Designing an antibody Fv against a Microviridae nonstructural protein

The surface this binder covers is a helical stretch of a nonstructural protein from an unclassified Microviridae virus, together with nearby strands and loops. It mixes charged and polar side chains with hydrophobic ones. Every structure here is computed, and every conclusion about binding is a prediction rather than a measurement.

Target sequence: MILTIVATRDIKANAFAQPQFVQNIGHYMRAFSDEVNRKDENNLLWKHPEDFEIYELGKYDDNTAEFILHDKPKQLGVATNYVITKQ

Starting Fv: VH: EVQLVESGGGVVQPGGSLRLSCAASGFTLSKYDMHWVRQAPGKGLEWVSVILMGRGPMYYADSVKGRFSISRDDSKNSLYLQMNSLRTEDTALYYCAKDREMDYSSTDPDGYVMDVWGQGTTVTVSS VL: QSVLTQPPSASGTPGQRVTISCSGSSSNIGLLGANWYQQLPGTAPKLLIYSNKKRPSGVPDRFSGSKSGTSASLAISGLQSEDEADYYCAAMDNRLRGVFGGGTKLTVL

The predicted pose of the binder on its target:
């Protein structure tokens, strides 16, 4: 099974969070959109979406343990793209 | 037995408003991503808007953002498109479309897959 | 102007194989794959291919799809007169928006 490696970047800290291995990138993007819009004072994605980006780092084959990384992190989007218009 | 029936189209002057409806039968509308897609006379398909299943995040094509509003009423199993500040380029046949059931176990690409379409309702914006 | 680029027309004779191309980007087809819709004259679109190459129930196996990088292709083998229709590629982009190609009018000679 080929998994996609994704990570959120904190622009202010200039750091990437711990990567995640996702089976389905479309499902991940929908879940990420939900998290950006989940109101919680401890949820920085909701409080400061302008500070976060998401990246694809590469692929992982769980049959061979092979990592197929991109030459550079490939930006998938910025968290502000997913902020919904409530009205 | 799954069906979508659009209504509410008509003729309106530029700057006017219309509200389109889409009645769903044979499935629970809130369990699926739901789309509006339009087709101007003699032209191709243009995606307009989506409301995602569950909590209902909403996204819009740039051409309609700020003027159109998608919504649903779970108690009536119906989807709506409120169209304000209408322009002549909004003249089109408007389709309601249901996305397929999401397969959380699949590694295949999981973009939008509009598996059921209505027959459309016509909107004409003219002076 | 379409986000995905298709040839405006294609043609073939019955029994031939025809391909229709679709050019996208890393933010749509390259990320989330492609679907294909058939629109017969005067009718609503019908899902033909999803997830690059999968056929819904009732779609004959002479319709096939593929993806290479940021591009997709629809192939129709054993062309029949009832295949005369408009064909649209479609994708989802990285902003959760739907995108369509401009459509290809297929004529069966």
């Amino acid at each position: 099974m080929i998994l996609t490696i994704v990570a959120t970047r904190d622009i202010k800290a200039n750091a990437f969070a711990q990567p995640q291995f996702v089976q389905n990138i479309g499902h991940y993007m929908r879940a990420f959109s939900d998290e950006v819009n989940r109101k919680d004072e401890n949820n920085l994605l909701w409080k400061h979406p302008e500070d976060f980006e998401i990246y694809e780092l590469g692929k992982y084959d769980d049959n061979t343990a092979e990592f197929i990384l991109h030459d550079k992190p490939k930006q998938l989007g910025v968290a502000t793209n997913y902020v919904i218009t409530k009205q | 037995e799954v069906q979508l029936v659009e209504s509410g189209g008509g003729v309106v002057q530029p700057g006017g408003s219309l509200r389109l409806s889409c009645a769903a039968s044979g499935f629970t509308l809130s369990k699926y991503d739901m789309h509006w897609v339009r087709q101007a006379p003699g032209k191709g398909l243009e995606w307009v808007s989506v409301i995602l299943m569950g909590r209902g995040p909403m996204y819009y094509a740039d051409s309609v953002k700020g003027r159109f509003s998608i919504s649903r009423d779970d108690s009536k199993n119906s989807l709506y498109l409120q169209m304000n500040s209408l322009r002549t380029e909004d003249t089109a046949l408007y389709y309601c479309a249901k996305d397929r059931e999401m397969d959380y176990s699949s590694t295949d690409p999981d973009g939008y897959v509009m598996d059921v379409w209505g027959q459309g309702t016509t909107v004409t914006v003219s002076s | 102007q379409s986000v995905l680029t298709q040839p405006p027309s294609a043609s073939g004779t019955p029994g031939q194989r025809v391909t229709i191309s679709c050019s996208g980007s890393s933010s749509n087809i390259g990320l989330l794959g492609a679907n294909w819709y058939q629109q017969l004259p005067g009718t609503a679109p019908k899902l033909l291919i999803y997830s690059n190459k999968k056929r819904p129930s009732g779609v004959p196996d002479r319709f096939s799809g593929s993806k290479s990088g940021t591009s997709a292709s629809l192939a129709i083998s054993g062309l029949q007169s009832e295949d005369e229709a408009d064909y649209y590629c479609a994708a989802m982009d990285n902003r959760l928006r739907g995108v369509f190609g401009g459509g290809t009018k297929l004529t069966v000679l």

HC and LC mark the binder's heavy and light chains, numbered sequentially rather than by an antibody convention. Each candidate is compared with the parent sequence, the best design so far.

Candidate 1. Three swaps come together: HC Y to H at position 59, HC Y to D at position 112, and LC L to F at position 32. HC Y59 hydrogen-bonds to target S33 and the backbone of target Y82, and packs against Y82. HC Y112 grazes target R30, while LC L32 rests on target I25 and M29. Do these swaps improve predicted binding, or are they a liability? Prediction: a liability. No reliable pose emerges. A smaller ring at HC 59 or a bulkier one at LC 32 could spoil the fit, but neither is tested alone.

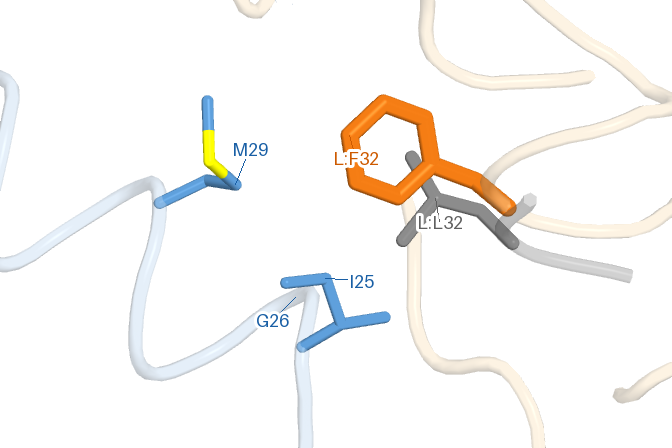
LC L to F at position 32 beside target I25, G26 and M29, with the old side chain gray, the new one orange and the target blue. These views use one predicted model apiece and draw its polar contacts as dashes; the text goes by what most predictions agree on, which may be fewer bonds.

Candidate 2. The swap is HC D to N at position 110, in CDR-H3. The aspartate lies against target N24, and its backbone hydrogen-bonds to target R30. True or false: this candidate is expected to outperform the parent sequence. Prediction: false, the two roughly tie. HC N110 still meets N24, but the bond to R30 goes, as does LC M92's packing on R30. The negative charge seems dispensable, and the parent stays.

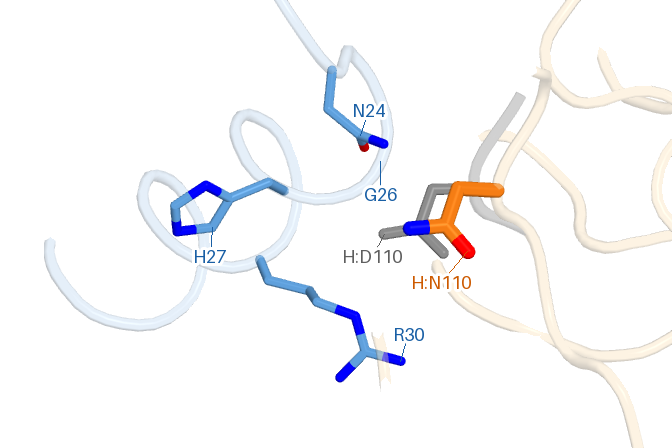
HC D to N at position 110, with target N24, G26, H27 and R30.

Candidate 3. The swaps are HC Y to D at position 59 and HC T to I at position 107. The tyrosine engages target S33 and Y82, and the threonine sits against target M1 and Q23. Could the pair give a tighter modelled hold? Prediction: no, a looser one. The complex cannot be placed with confidence. Aspartate lacks tyrosine's reach and flat packing surface, while isoleucine removes a hydroxyl beside a polar residue; either could be responsible.

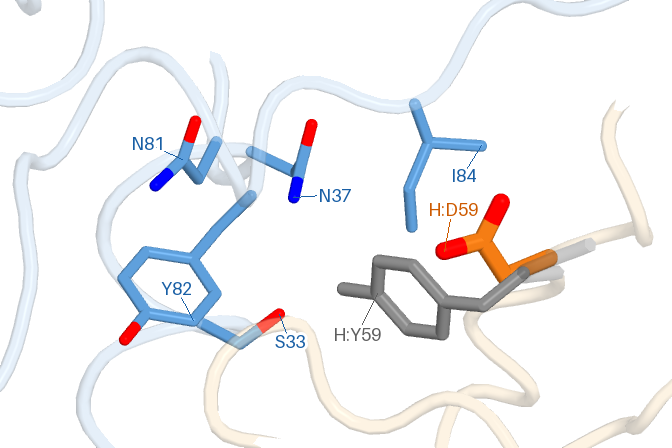
HC Y to D at position 59, with target S33, N37, N81, Y82 and I84.

Candidate 4. The swap is LC N to M at position 94, in CDR-L3. The asparagine hydrogen-bonds to the backbone of target L76, and its own backbone bonds to target Y82. How would you describe the predicted impact on binding? Prediction: negative, most likely. The binding pose becomes uncertain. Methionine cannot replace the amide as a hydrogen-bond donor, which may leave the target's strand without a polar partner.

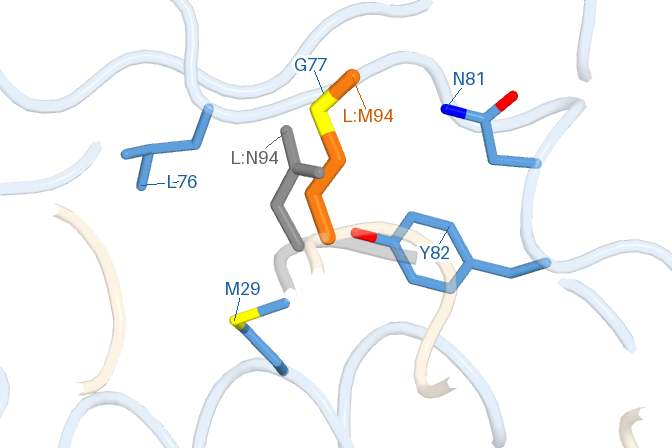
LC N to M at position 94, with target M29, L76, G77, N81 and Y82.

Candidate 5. The swaps are HC Y to T at position 59 and LC N to W at position 94. Both original residues contact target Y82, with HC Y59 also reaching target S33 and LC N94 reaching target L76. Which better describes this candidate in the model: a stronger binder than the parent, or a weaker one? Prediction: a weaker one. No dependable pose is found. Threonine may be too short, or tryptophan too large; their effects cannot be separated.

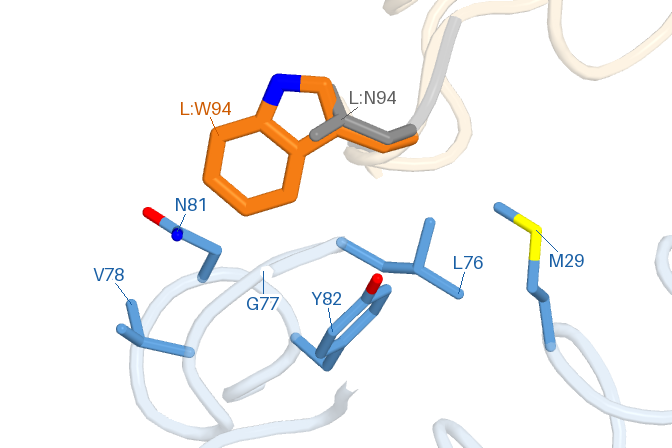
LC N to W at position 94, with target M29, L76, G77, V78, N81 and Y82.

Candidate 6. The swap is HC R to G at position 55, in CDR-H2, where the arginine only brushes target D34 and R38. Does it improve computed binding, or is it a liability? Prediction: a severe liability. The model settles on no trustworthy pose, and such faint contacts do not explain so large a loss. With glycines already at HC 54 and 56, another may leave the loop too flexible.

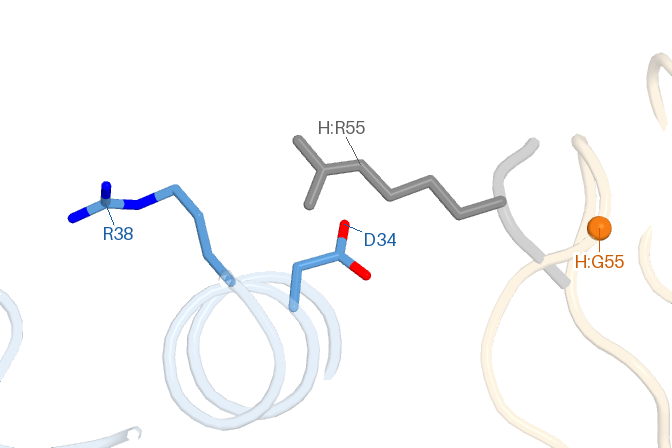
HC R to G at position 55, laid onto the parent's pose, with target D34 and R38.

Candidate 7. The swap is HC P to N at position 57, also in CDR-H2. The proline makes only glancing contact with target D34 and I84. True or false: this candidate is expected to outperform the parent. Prediction: true, it outperforms it. HC N57 hydrogen-bonds to D34 and packs against I84, probably because its amide offers the carboxylate a donor that proline lacks. The gain comes despite HC Y59 losing its bond to target S33, LC L32 leaving target I25, and LC M92 leaving target R30. This becomes the parent sequence.

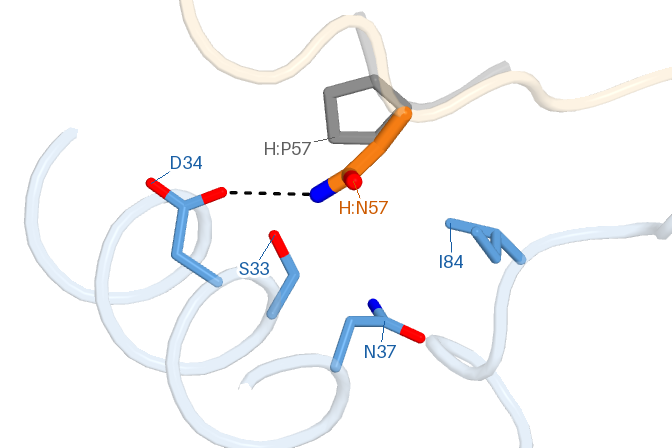
HC P to N at position 57, with target S33, D34, N37 and I84.

Candidate 8. The swap is LC N to D at position 94, the residue that bonds to target Y82 and the backbone of target L76. Could it give a tighter modelled hold? Prediction: no, a looser one. The binder's backbone bond to Y82 survives, but the bond to L76 disappears. Aspartate has nearly the same shape as asparagine but no side-chain donor, which suggests that the amide's NH2 serves a target backbone carbonyl.

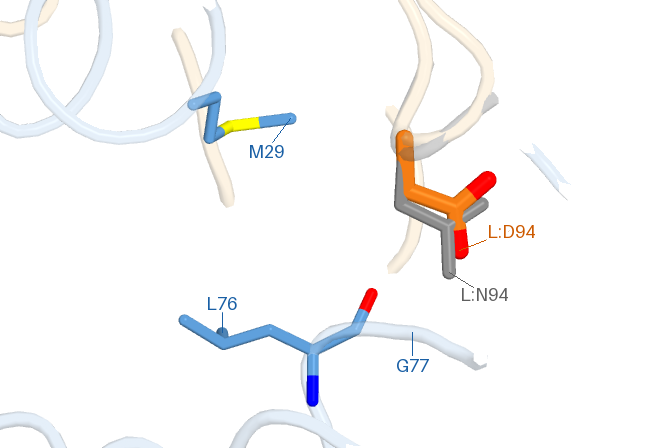
LC N to D at position 94, with target M29, L76 and G77.

Candidate 9. The swaps are HC S to A at position 106 and LC S to T at position 26. In the current parent, the backbone of HC S106 hydrogen-bonds to target N24, and LC S26 skims target K74. How would you describe their predicted impact? Prediction: negative, most likely. The backbone of HC A106 bonds to target Q23 instead, while LC T26 remains marginal. CDR-H3 may have shifted, but these contacts do not clearly explain the decline or single out either swap.

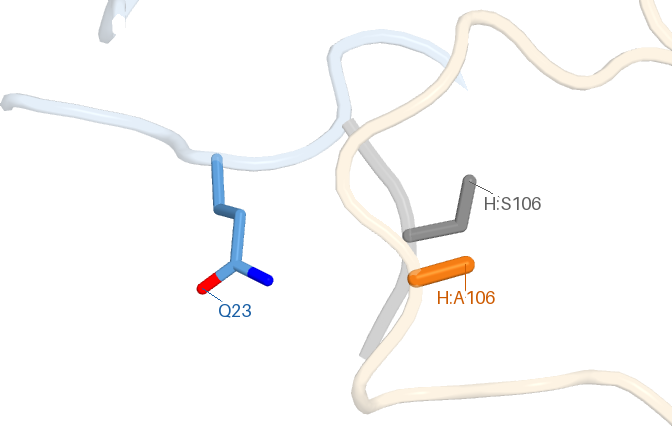
HC S to A at position 106, with target Q23.

Candidate 10. HC D to N at position 110 returns, now in a parent carrying HC N57, where the aspartate simply rests against target N24. Is this candidate a stronger predicted binder than the parent, or a weaker one? Prediction: neither; it binds about equivalently. HC N110 hydrogen-bonds to N24 and the backbone of target G26, and packs against both. Extra contacts need not bring a net gain, perhaps because polar groups give up bonds to water to form them. The swap is not kept.

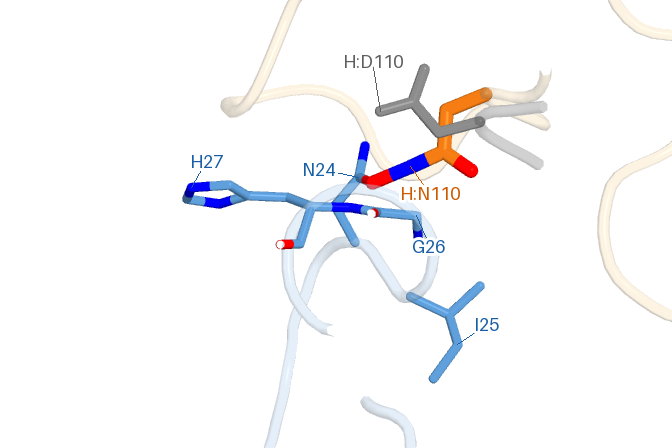
HC D to N at position 110, with target N24, I25, G26 and H27.

Candidate 11. The swaps are HC D to Y at position 33, in CDR-H1, and HC N to V at position 57. HC D33 forms a salt bridge with target R30, and HC N57 engages target D34 and I84. Do they improve computed binding, or are they a liability? Prediction: a serious liability. There is no credible pose to inspect. Tyrosine cannot form the salt bridge and valine's side chain cannot hydrogen-bond, so two charged target residues probably lose their partners at once.

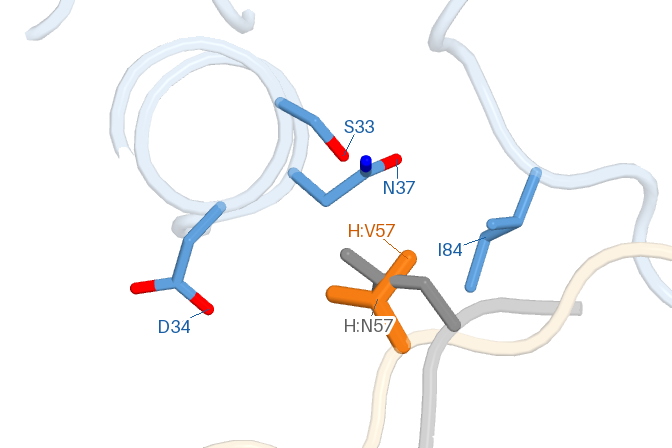
HC N to V at position 57, with target S33, D34, N37 and I84.

Candidate 12. The swaps are HC N to R at position 57 and LC L to Y at position 31. The asparagine bonds to target D34 beside target I84, and the leucine lies against target M29. True or false: this candidate is expected to outperform the parent. Prediction: false, it falls far short. Its placement on the target is unresolved. Arginine could in principle pair with D34, but may be too long and too near target R38. Tyrosine could equally be crowding M29.

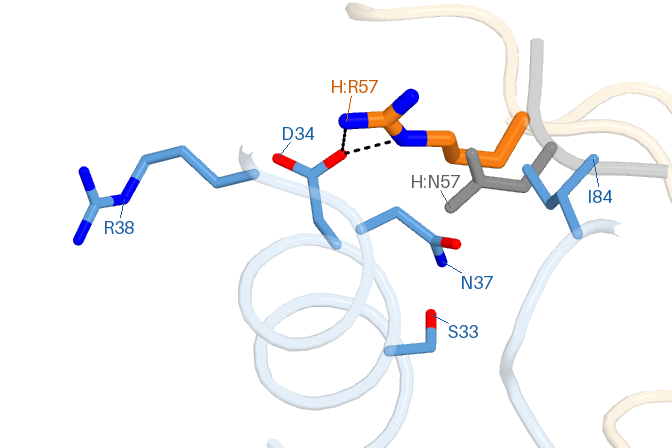
HC N to R at position 57, with target S33, D34, N37, R38 and I84.

Candidate 13. The swaps are HC D to E at position 33 and HC M to P at position 58. The aspartate pairs with target R30, while the methionine scarcely reaches target I84 and T85. Could they give a tighter modelled hold? Prediction: yes, a tighter hold. HC E33 keeps the salt bridge and adds packing on R30, and HC P58 settles against I84. HC D110's backbone bond and LC M92's packing return at R30, and LC L31 gains contact with target I25. Glutamate's extra reach and proline's rigidity are both plausible contributors, and both swaps enter the parent sequence.

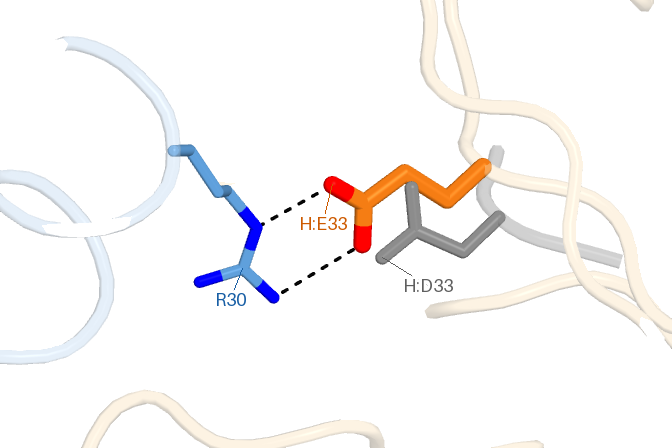
HC D to E at position 33, with target R30.

Candidate 14. All three swaps are in HC: R to N at position 55, P to D at position 109, and D to N at position 110. HC R55 now packs against target D34 and bonds to the backbone of target N37. HC P109 has no consistent contact, and HC D110 meets target N24 and R30. How would you describe the predicted impact? Prediction: positive, most likely. HC N110 hydrogen-bonds to N24, packs against N24 and target G26, and keeps the backbone bond to R30. HC N55 only grazes D34, HC D109 only grazes N24, and LC L31 leaves target I25. Since HC N110 alone tied in earlier parents, the gain may depend on its companions or the changed background. Arginine at HC 55 appears replaceable, consistent with glycine's problem being flexibility. All three swaps carry forward.

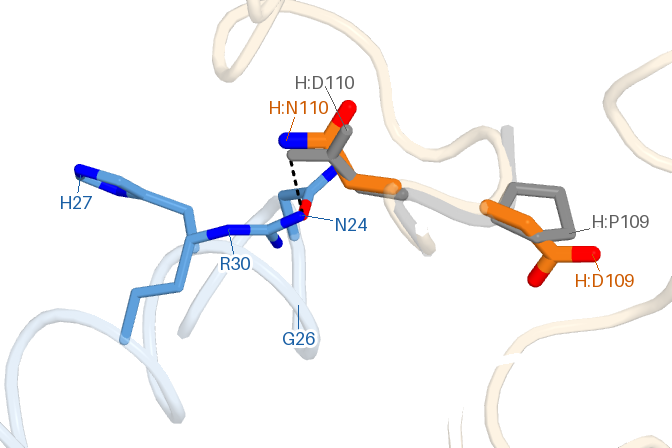
HC P to D at position 109 and D to N at position 110, with target N24, G26, H27 and R30.

Candidate 15. The swaps are HC Y to F at position 104 and LC N to Y at position 94. The tyrosine packs against target H27, and the asparagine bonds to target L76 and Y82. Is this candidate a stronger predicted binder than the parent, or a weaker one? Prediction: a weaker one. HC F104 still meets H27. LC Y94 keeps the backbone bond to Y82 but trades the L76 bond for packing on L76 and target G77. LC L96 gains contact with target R30, yet HC Y59 loses Y82 and framework residue HC S69 loses target Q87. The larger ring at LC 94 may disturb this region, though it is not tested alone.

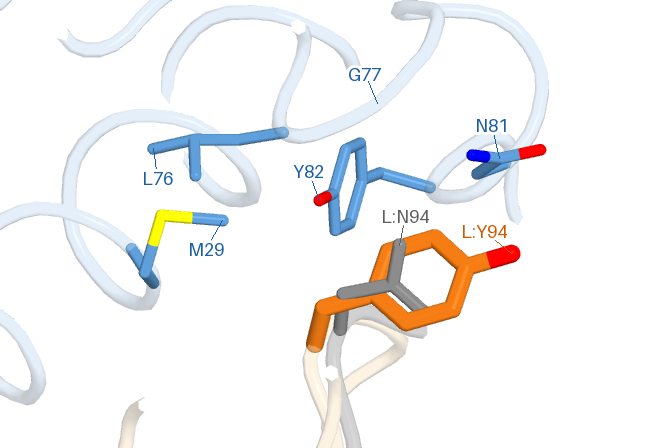
LC N to Y at position 94, with target M29, L76, G77, N81 and Y82.

The best design is candidate 14, with a confidently modelled interface and far better predicted binding than the start. It carries HC E33, N55, N57, P58, D109 and N110, and an unchanged LC.

Final Fv: VH: EVQLVESGGGVVQPGGSLRLSCAASGFTLSKYEMHWVRQAPGKGLEWVSVILMGNGNPYYADSVKGRFSISRDDSKNSLYLQMNSLRTEDTALYYCAKDREMDYSSTDDNGYVMDVWGQGTTVTVSS VL: QSVLTQPPSASGTPGQRVTISCSGSSSNIGLLGANWYQQLPGTAPKLLIYSNKKRPSGVPDRFSGSKSGTSASLAISGLQSEDEADYYCAAMDNRLRGVFGGGTKLTVL

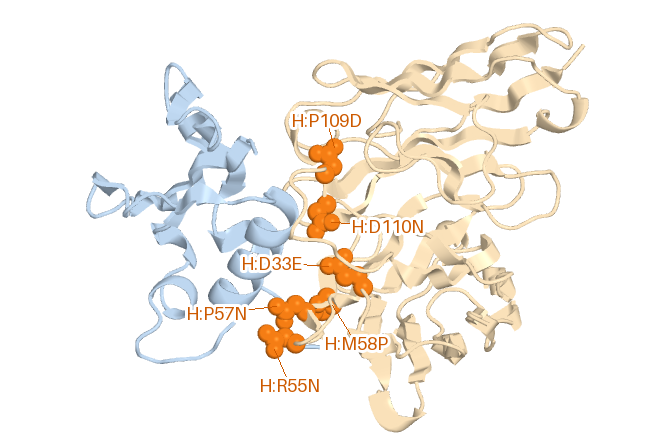
The whole final complex, with the target pale blue, the binder pale orange and side chains that differ from the start as orange spheres.

The predictions favor an acidic side chain at HC 33 facing target R30, with HC M102 and LC M92 packing around that arginine. They favor compact amides at HC 57, for target D34, and at LC 94, for the backbone of target L76; these preferences rest on single swaps. The best design also uses HC P58 against target I84 and HC N110 against target N24 and G26, though both entered it alongside other swaps.

The predictions also support keeping the surrounding packing: HC Y59 on target Y82, an aromatic ring at HC 104 on target H27, HC T107 on target M1 and Q23, and LC leucines 31, 32 and 96 around target M29. They argue against glycine at HC 55 and against replacing LC N94. More tentatively, since these swaps came in groups, they disfavor shrinking HC Y59, removing the acid at HC 33, putting valine or arginine at HC 57, and placing aromatic rings at LC 31 or 32.